Side-chain substitutions in a minibinder against a muconolactone Delta-isomerase family protein

Target, from an unclassified Streptomyces: MEFLVDMVTSVPDGTSDEAVSQMRAREADRSRQLAAQGHLRRLWRPPLAPGEWRTWGLFSAQDAADLETVLASMPLRVWRHDTVTPLTAHPNDPGTTD

Starting binder, 83 residues: MTVLEYLERESFKQAVKEDLAFFTDADLLALARYNGEQLAAELAENPNIDENLPEAAAYLTHRRFVEIIYEILREQLEARGLA

Backbone model:
């Protein structure tokens, strides 16, 4: 199954720039691992207000529970709220072949 | 395996501890305050949520995640002599 995930990150006031930098680096590494596993398909930056940290992701997982374990494994999860929308195949999707 | 079972695993908790290893004392205190505020806000918004509804599953999962993170933070702060 595929899922659209709206990932909103909020770093607590008083957090050091180094903690943010290290967590960004660890998130990038985990994202590459998830892509190699077939879980993370796409990432986009939506239109953002100044200072906003938000990402839209296309994920693949067996079901919603499997997706939640994938999201929980991501380092930025400690600063993040995710909104999950399950997707169904569209008959005109050019990515699907009969 | 359910997401709640995953969150209870030592491998998950160890991964979180490794992610937080670079945090200063101030970084950990800020995250602990943030988690406490999140739990308080969630309880205020959802005082009577029906646990059998599909939307309750996402709420309970997030609440359990924040609780586990807070437990890890408390352990880390205690190890540093801060709690």

The site on the target combines a hydrophobic surface, formed by Met23, Ala72, Pro75, Val78 and Trp79, with a loop carrying Pro12 and Ser16 and the charged side chains of Arg26, Glu68 and Arg77. The binder meets it with four helices and a connecting loop. All structures and binding effects described here are computed rather than measured. Each candidate is compared with the parent sequence, the best design up to that point, and substitutions always refer to the binder.

(1) Computed against the parent sequence, Glu18→Trp, Leu31→Val and Ile69→Ala are strongly negative for binding. Leu31 in helix 3 and Ile69 in helix 4 both rest on target Val78, while Glu18 in helix 2 only grazes target Arg26. The candidate yields no reliable complex. Shortening both aliphatic side chains may leave Val78 poorly covered, although the bulky tryptophan could also contribute.

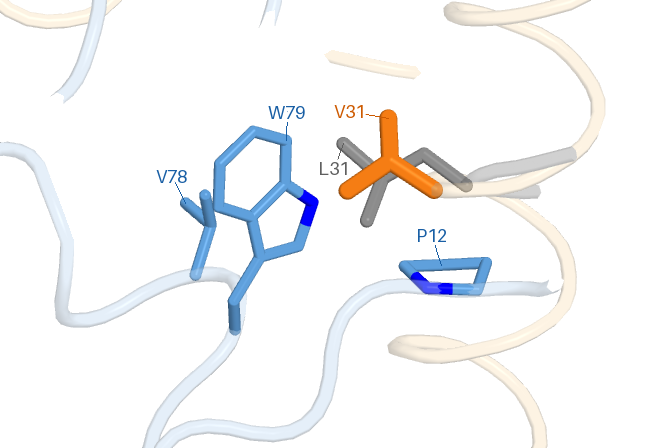
Leu31→Val near target Pro12, Val78 and Trp79, with the old side chain gray, the new one orange and target residues blue. Only one of the repeated predictions is pictured each time, with dashes for its possible hydrogen bonds; some don't hold up in repeat predictions, and the text doesn't count them.

(2) Following Leu7→Thr, Asp27→Tyr and Phe65→Glu, the complex is predicted to be far less stable, and its geometry is uncertain. Leu7 in helix 1 is peripheral, but Asp27 in helix 3 hydrogen-bonds to target Ser16, and Phe65 in helix 4 covers target Ala72, Arg77 and Val78. A large ring probably suits the polar site as poorly as a carboxylate suits the hydrophobic one.

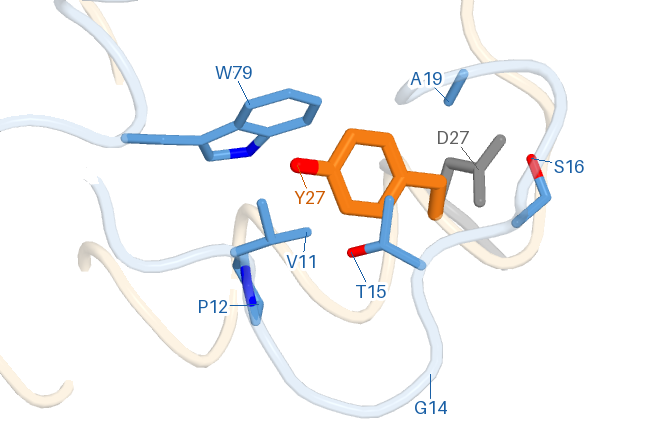
Asp27→Tyr, superposed on the parent's pose, near target Thr15, Ser16 and Ala19.

(3) Glu18→Gln, Phe22→Leu and Phe23→Ile leave the binder's modelled hold much looser. In the parent, the two phenylalanines lie in the loop after helix 2, Phe22 against target Gln22 and Phe23 against target Ala19, Met23 and Trp79. The candidate has no dependable placement, suggesting that smaller aliphatic groups may not replace the broad faces of these rings.

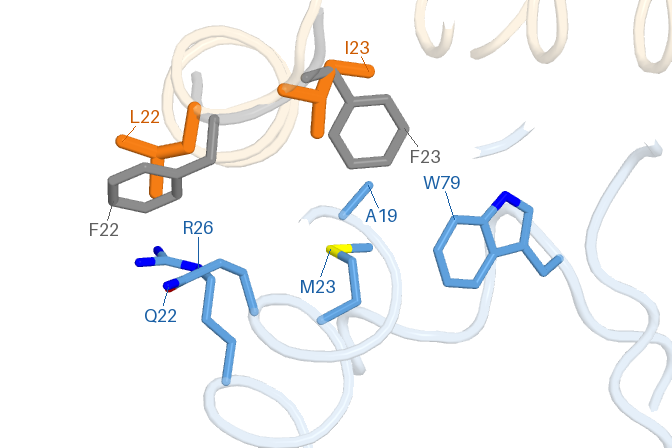
Phe23→Ile and Phe22→Leu, superposed on the parent's pose, near target Gln22, Met23 and Trp79.

(4) The candidate with Tyr34→Gln, Gln38→Lys and His62→Asp performs better in the prediction and becomes the parent sequence. In helix 3, Gln34 keeps the tyrosine's contact with target Pro12 and adds a hydrogen bond to the backbone of target Ser10. Positions 38 and 62 give up their hydrogen bonds to target His81: Lys38 merely brushes target Arg80, but Asp62 in helix 4 forms a salt bridge with target Arg77. Binder Ala30 also meets Pro12, while binder Tyr6 and Phe12 leave target Ala72. The new polar pairings plausibly outweigh the losses.

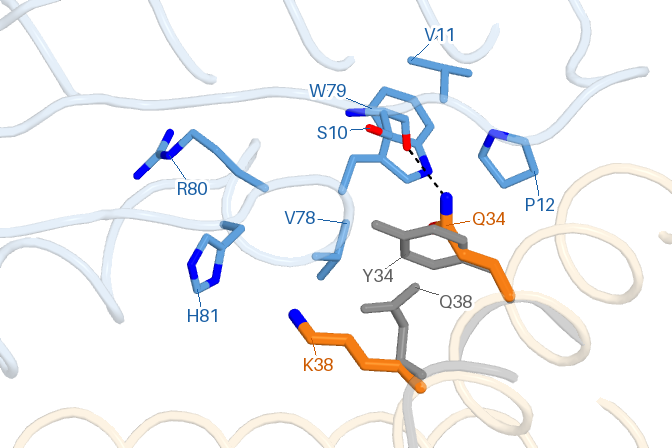
Tyr34→Gln and Gln38→Lys near target Ser10, Pro12, Arg80 and His81.

(5) If we introduce Ile49→Leu, Ala57→Val and Ala58→Ile, we see weaker predicted binding. None of these positions, the first in a loop and the others in helix 4, touches the target consistently before or after. Binder Asp62, however, now lies close to target Glu68, so the added bulk may shift the helix and bring like charges together.

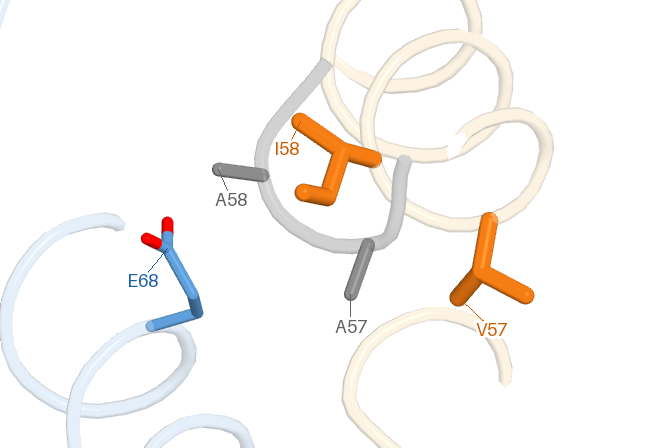
Ala58→Ile and Ala57→Val with target Glu68.

(6) For Phe22→Asp, Asp27→Glu and Gln34→Phe, the computed outcome is sharply negative, with no trustworthy bound arrangement. The ring that lay against target Gln22 is gone, and phenylalanine has no side-chain donor for the backbone of target Ser10. Glutamate keeps the charge at position 27, but its extra methylene may misplace the carboxylate relative to target Ser16.

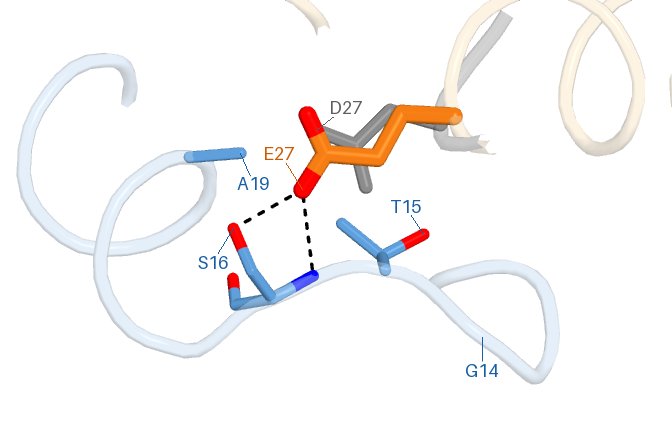
Asp27→Glu near target Gly14, Thr15, Ser16 and Ala19.

(7) After Tyr6→Gln, Gln34→Trp and Lys38→Ser, the modelled complex is much less stable. Trp34 spreads over target Ser10, Pro12 and Trp79 but loses the backbone hydrogen bond, and Ser38 only skims target His81. In helix 1, Gln6 loses the tyrosine's contact with target Thr69, and binder Val3 leaves target Glu68. Extra packing by binder Phe12 and Phe22 apparently does not compensate.

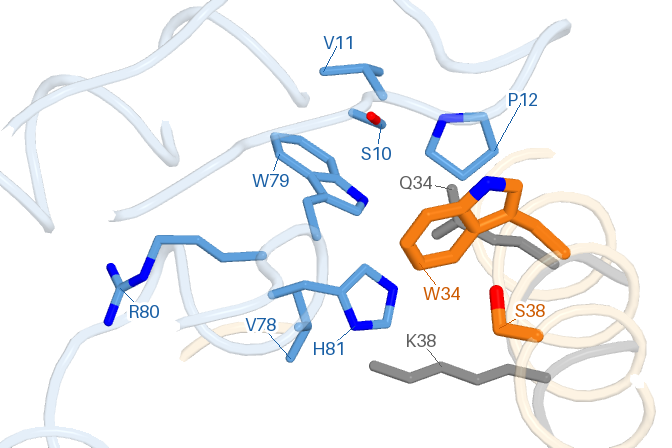
Gln34→Trp and Lys38→Ser near target Ser10, Pro12, Trp79 and His81.

(8) Phe22→Asp, Gln34→Trp and Asp62→Tyr loosen the predicted grip. Trp34 again trades a hydrogen bond for packing, and binder Ala30 leaves target Pro12. Tyr62 leans on target His81 in place of the Arg77 salt bridge, while Asp22 makes only glancing contacts. Binder Glu18 gains a backbone hydrogen bond with target Arg26, but overall the larger rings seem a poor exchange for well-placed polar groups.

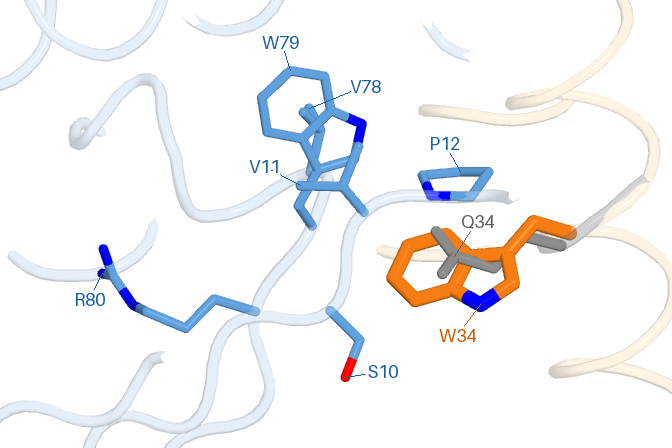
Gln34→Trp near target Ser10, Pro12 and Trp79.

(9) Against the target, the variant with Glu18→Val, Asp27→Ser and Asp62→Glu is predicted to perform worse than the parent. Val18 remains marginal, and Ser27 preserves both hydrogen bonds to target Ser16 while touching target Thr15. The clearest loss is at position 62, where glutamate no longer pairs with target Arg77. Side-chain length therefore appears to matter as well as charge.

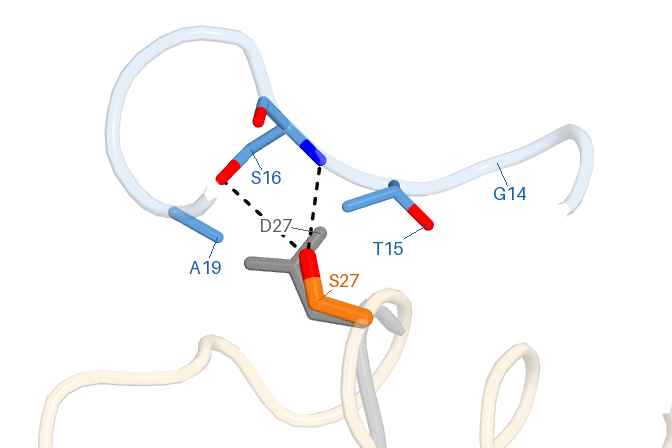
Asp27→Ser near target Thr15 and Ser16.

(10) If we introduce Arg9→Ser, Ala15→Ser and Thr61→Ala, we see tighter predicted binding, and this candidate becomes the parent sequence. Loop position 9 remains without steady contact, and Ser15 in helix 2 just reaches target Arg26. In helix 4, Ala61 packs against target Glu68, which threonine scarcely met, and binder Lys38 gains a hydrogen bond to the backbone of target Arg80. The smaller residue at 61 may let the helix settle closer, though its effect is not isolated.

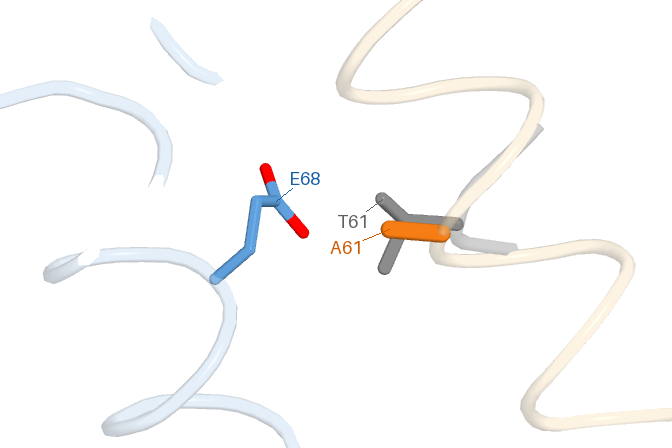
Thr61→Ala with target Glu68.

(11) Computed against the new parent, Asp19→Val, Phe22→Tyr and Lys38→Asn are strongly unfavorable. Val19 in helix 2 still contacts target Met23 and Pro75 but cannot keep the aspartate's salt bridge with target Arg26. Tyr22 hydrogen-bonds to that arginine, probably an inadequate replacement. Asn38 loses the bond to target Arg80, and target Glu68 loses binder Ala61 while coming close to the like-charged Asp62.

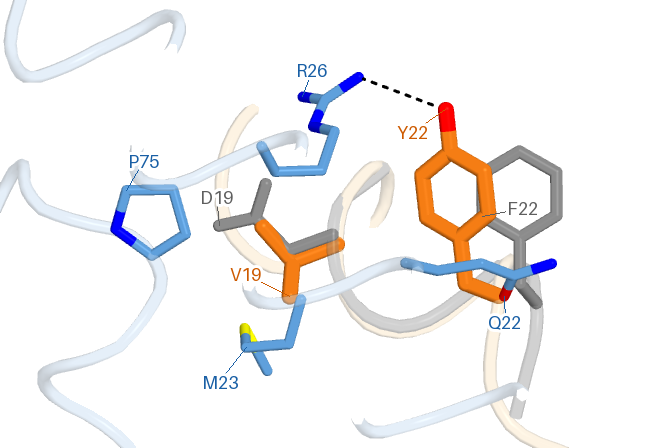
Asp19→Val and Phe22→Tyr near target Gln22, Met23, Arg26 and Pro75.

(12) Following Phe22→Trp, Phe23→Leu and Gln34→Arg, the predicted complex is far less stable and has no well-defined pose. Position 23 again loses the ring that lay against target Met23 and Trp79. Tryptophan may also crowd the loop, and arginine may be too long to reproduce the glutamine's bond to target Ser10.

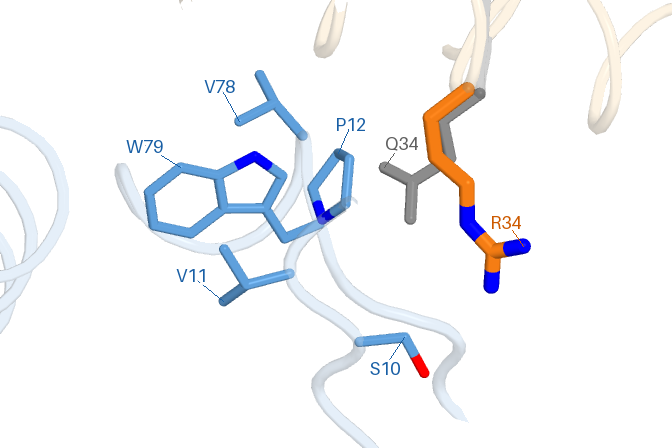
Gln34→Arg, superposed on the parent's pose, near target Ser10, Pro12 and Trp79.

(13) Val3→Leu, Leu7→Met and Phe65→Met leave the computed hold looser. In helix 1, Leu3 keeps contact with target Glu68, while Met7 loses a faint one with target Ala72. Met65 retains Ala72 but not target Arg77 or Val78. Binder Phe12 and Ser15 now engage Arg77, but the Asp62 salt bridge and the Lys38 and Ala61 contacts disappear. The rigid ring at 65 may thus help organize its surroundings.

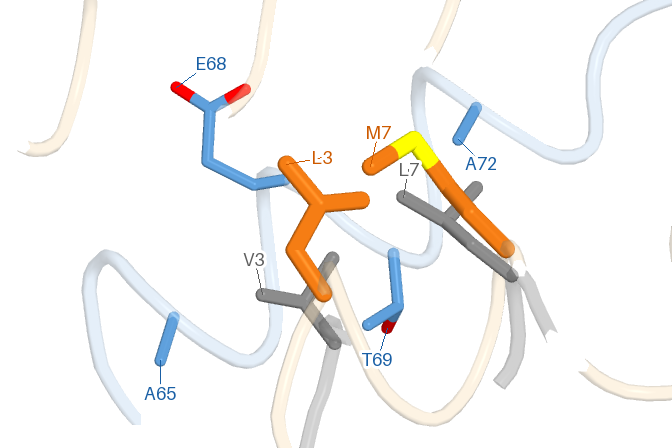
Val3→Leu and Leu7→Met near target Ala65, Glu68, Thr69 and Ala72.

(14) The candidate with Glu18→Arg, Phe23→Tyr and Lys38→Ile performs far worse in the model, which cannot place it with confidence. Tyrosine may push a hydroxyl into the hydrophobic patch at target Met23 and Trp79. Arg18 could repel target Arg26, and an isoleucine side chain cannot hydrogen-bond to target Arg80.

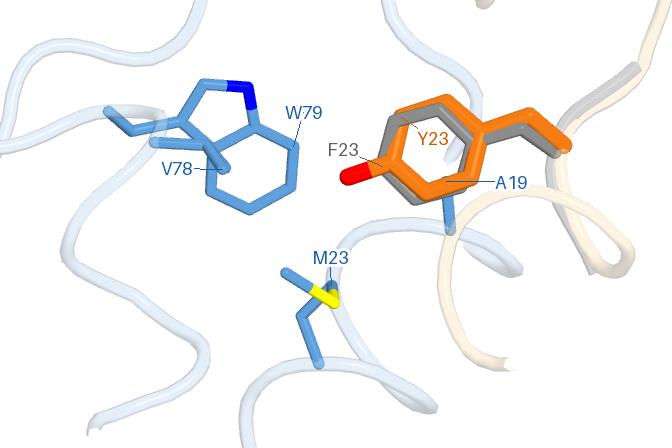
Phe23→Tyr, superposed on the parent's pose, near target Ala19, Met23 and Trp79.

(15) If we introduce Leu7→Ile, Asp19→Arg and Leu31→Val, we see much weaker predicted binding and no reliable pose. Position 7 has little contact to lose. Arg19, however, replaces the salt-bridge partner of target Arg26 with a like charge, and Val31 again shortens a side chain covering target Val78. Either could account for the result.

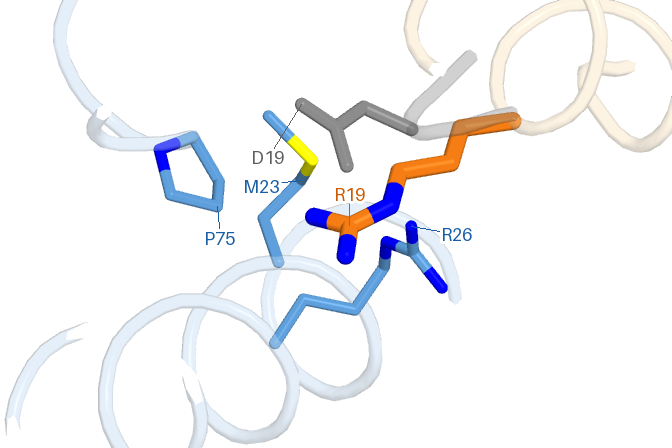
Asp19→Arg, superposed on the parent's pose, near target Met23, Arg26 and Pro75.

(16) For Glu42→Leu, Ala57→Val and Tyr70→Gly, the computed outcome is positive, and all three pass into the parent sequence. Position 42 in helix 3 and position 70 in helix 4 have no steady target contact in either form, so contacts do not explain their role. Val57 now packs against target Ala64 and Ala65, a natural match for a small hydrophobic group. It made no such contact in candidate 5, so any benefit probably depends on the surrounding sequence.

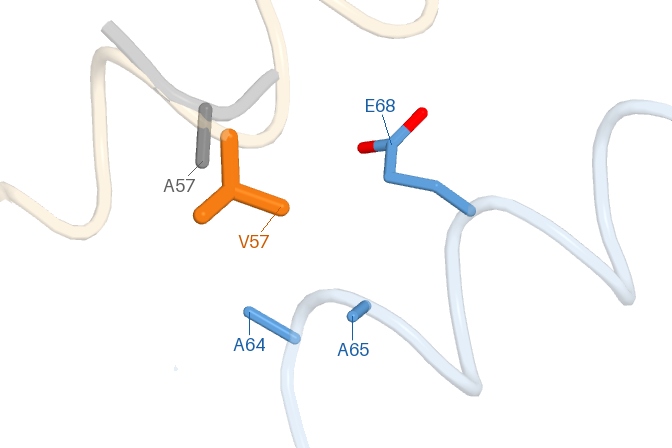
Ala57→Val near target Ala64, Ala65 and Glu68.

(17) After Glu18→Tyr, Asp19→Arg and Ala58→Ser, the complex is predicted to be far less stable, with no credible geometry. In the parent, Ala58 only grazes target Glu68, whereas Asp19 lies against target Met23 and Pro75 and pairs with Arg26. Charge reversal at 19, shared with candidate 15, is the likeliest cause.

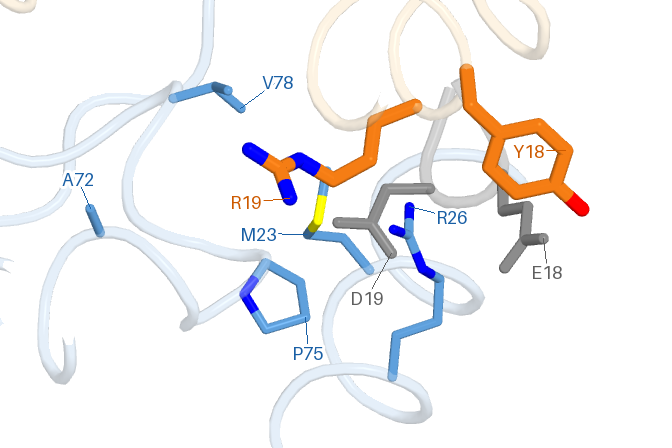
Asp19→Arg and Glu18→Tyr near target Met23, Arg26 and Pro75.

The best design is candidate 16, which combines its own substitutions with those of candidates 4 and 10. It is predicted to bind far better than the starting binder, with a confidently modelled interface.

Final binder: MTVLEYLESESFKQSVKEDLAFFTDADLLALARQNGEKLAALLAENPNIDENLPEAVAYLADRRFVEIIGEILREQLEARGLA

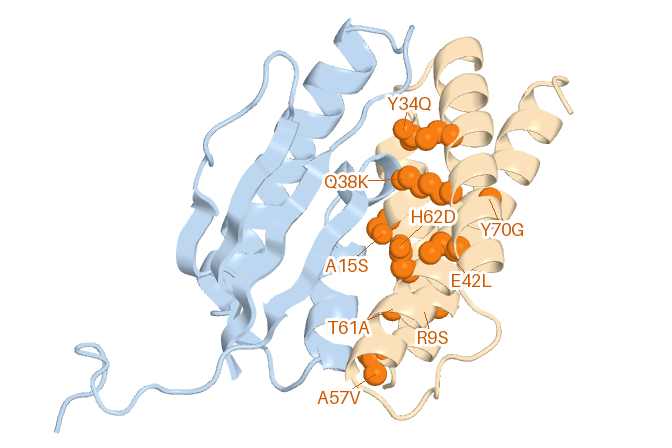
The final complex, with the target pale blue, the binder pale orange and side chains that differ from the start as orange spheres.

Because substitutions come in threes, the preferences of individual positions are inferred. The predictions favor a hydrophobic center, with binder Phe23 against target Met23 and Trp79, and binder Leu31, Phe65 and Ile69 around target Val78. At the edges they favor Phe22 on target Gln22, Val3 and Tyr6 on target Thr69, and compact residues at 57 and 61 facing target Ala64, Ala65 and Glu68.

Around this packing they favor polar side chains of the appropriate length: aspartates at 19 and 62 for target Arg26 and Arg77, a short hydrogen-bonding residue at 27 for target Ser16, and glutamine at 34 for the backbone of target Ser10. The changes to avoid, by these predictions, are shrinking the central hydrophobic residues or making them polar, removing or reversing the charge at 19, lengthening the aspartates at 27 and 62, and replacing Gln34 with a bulky residue.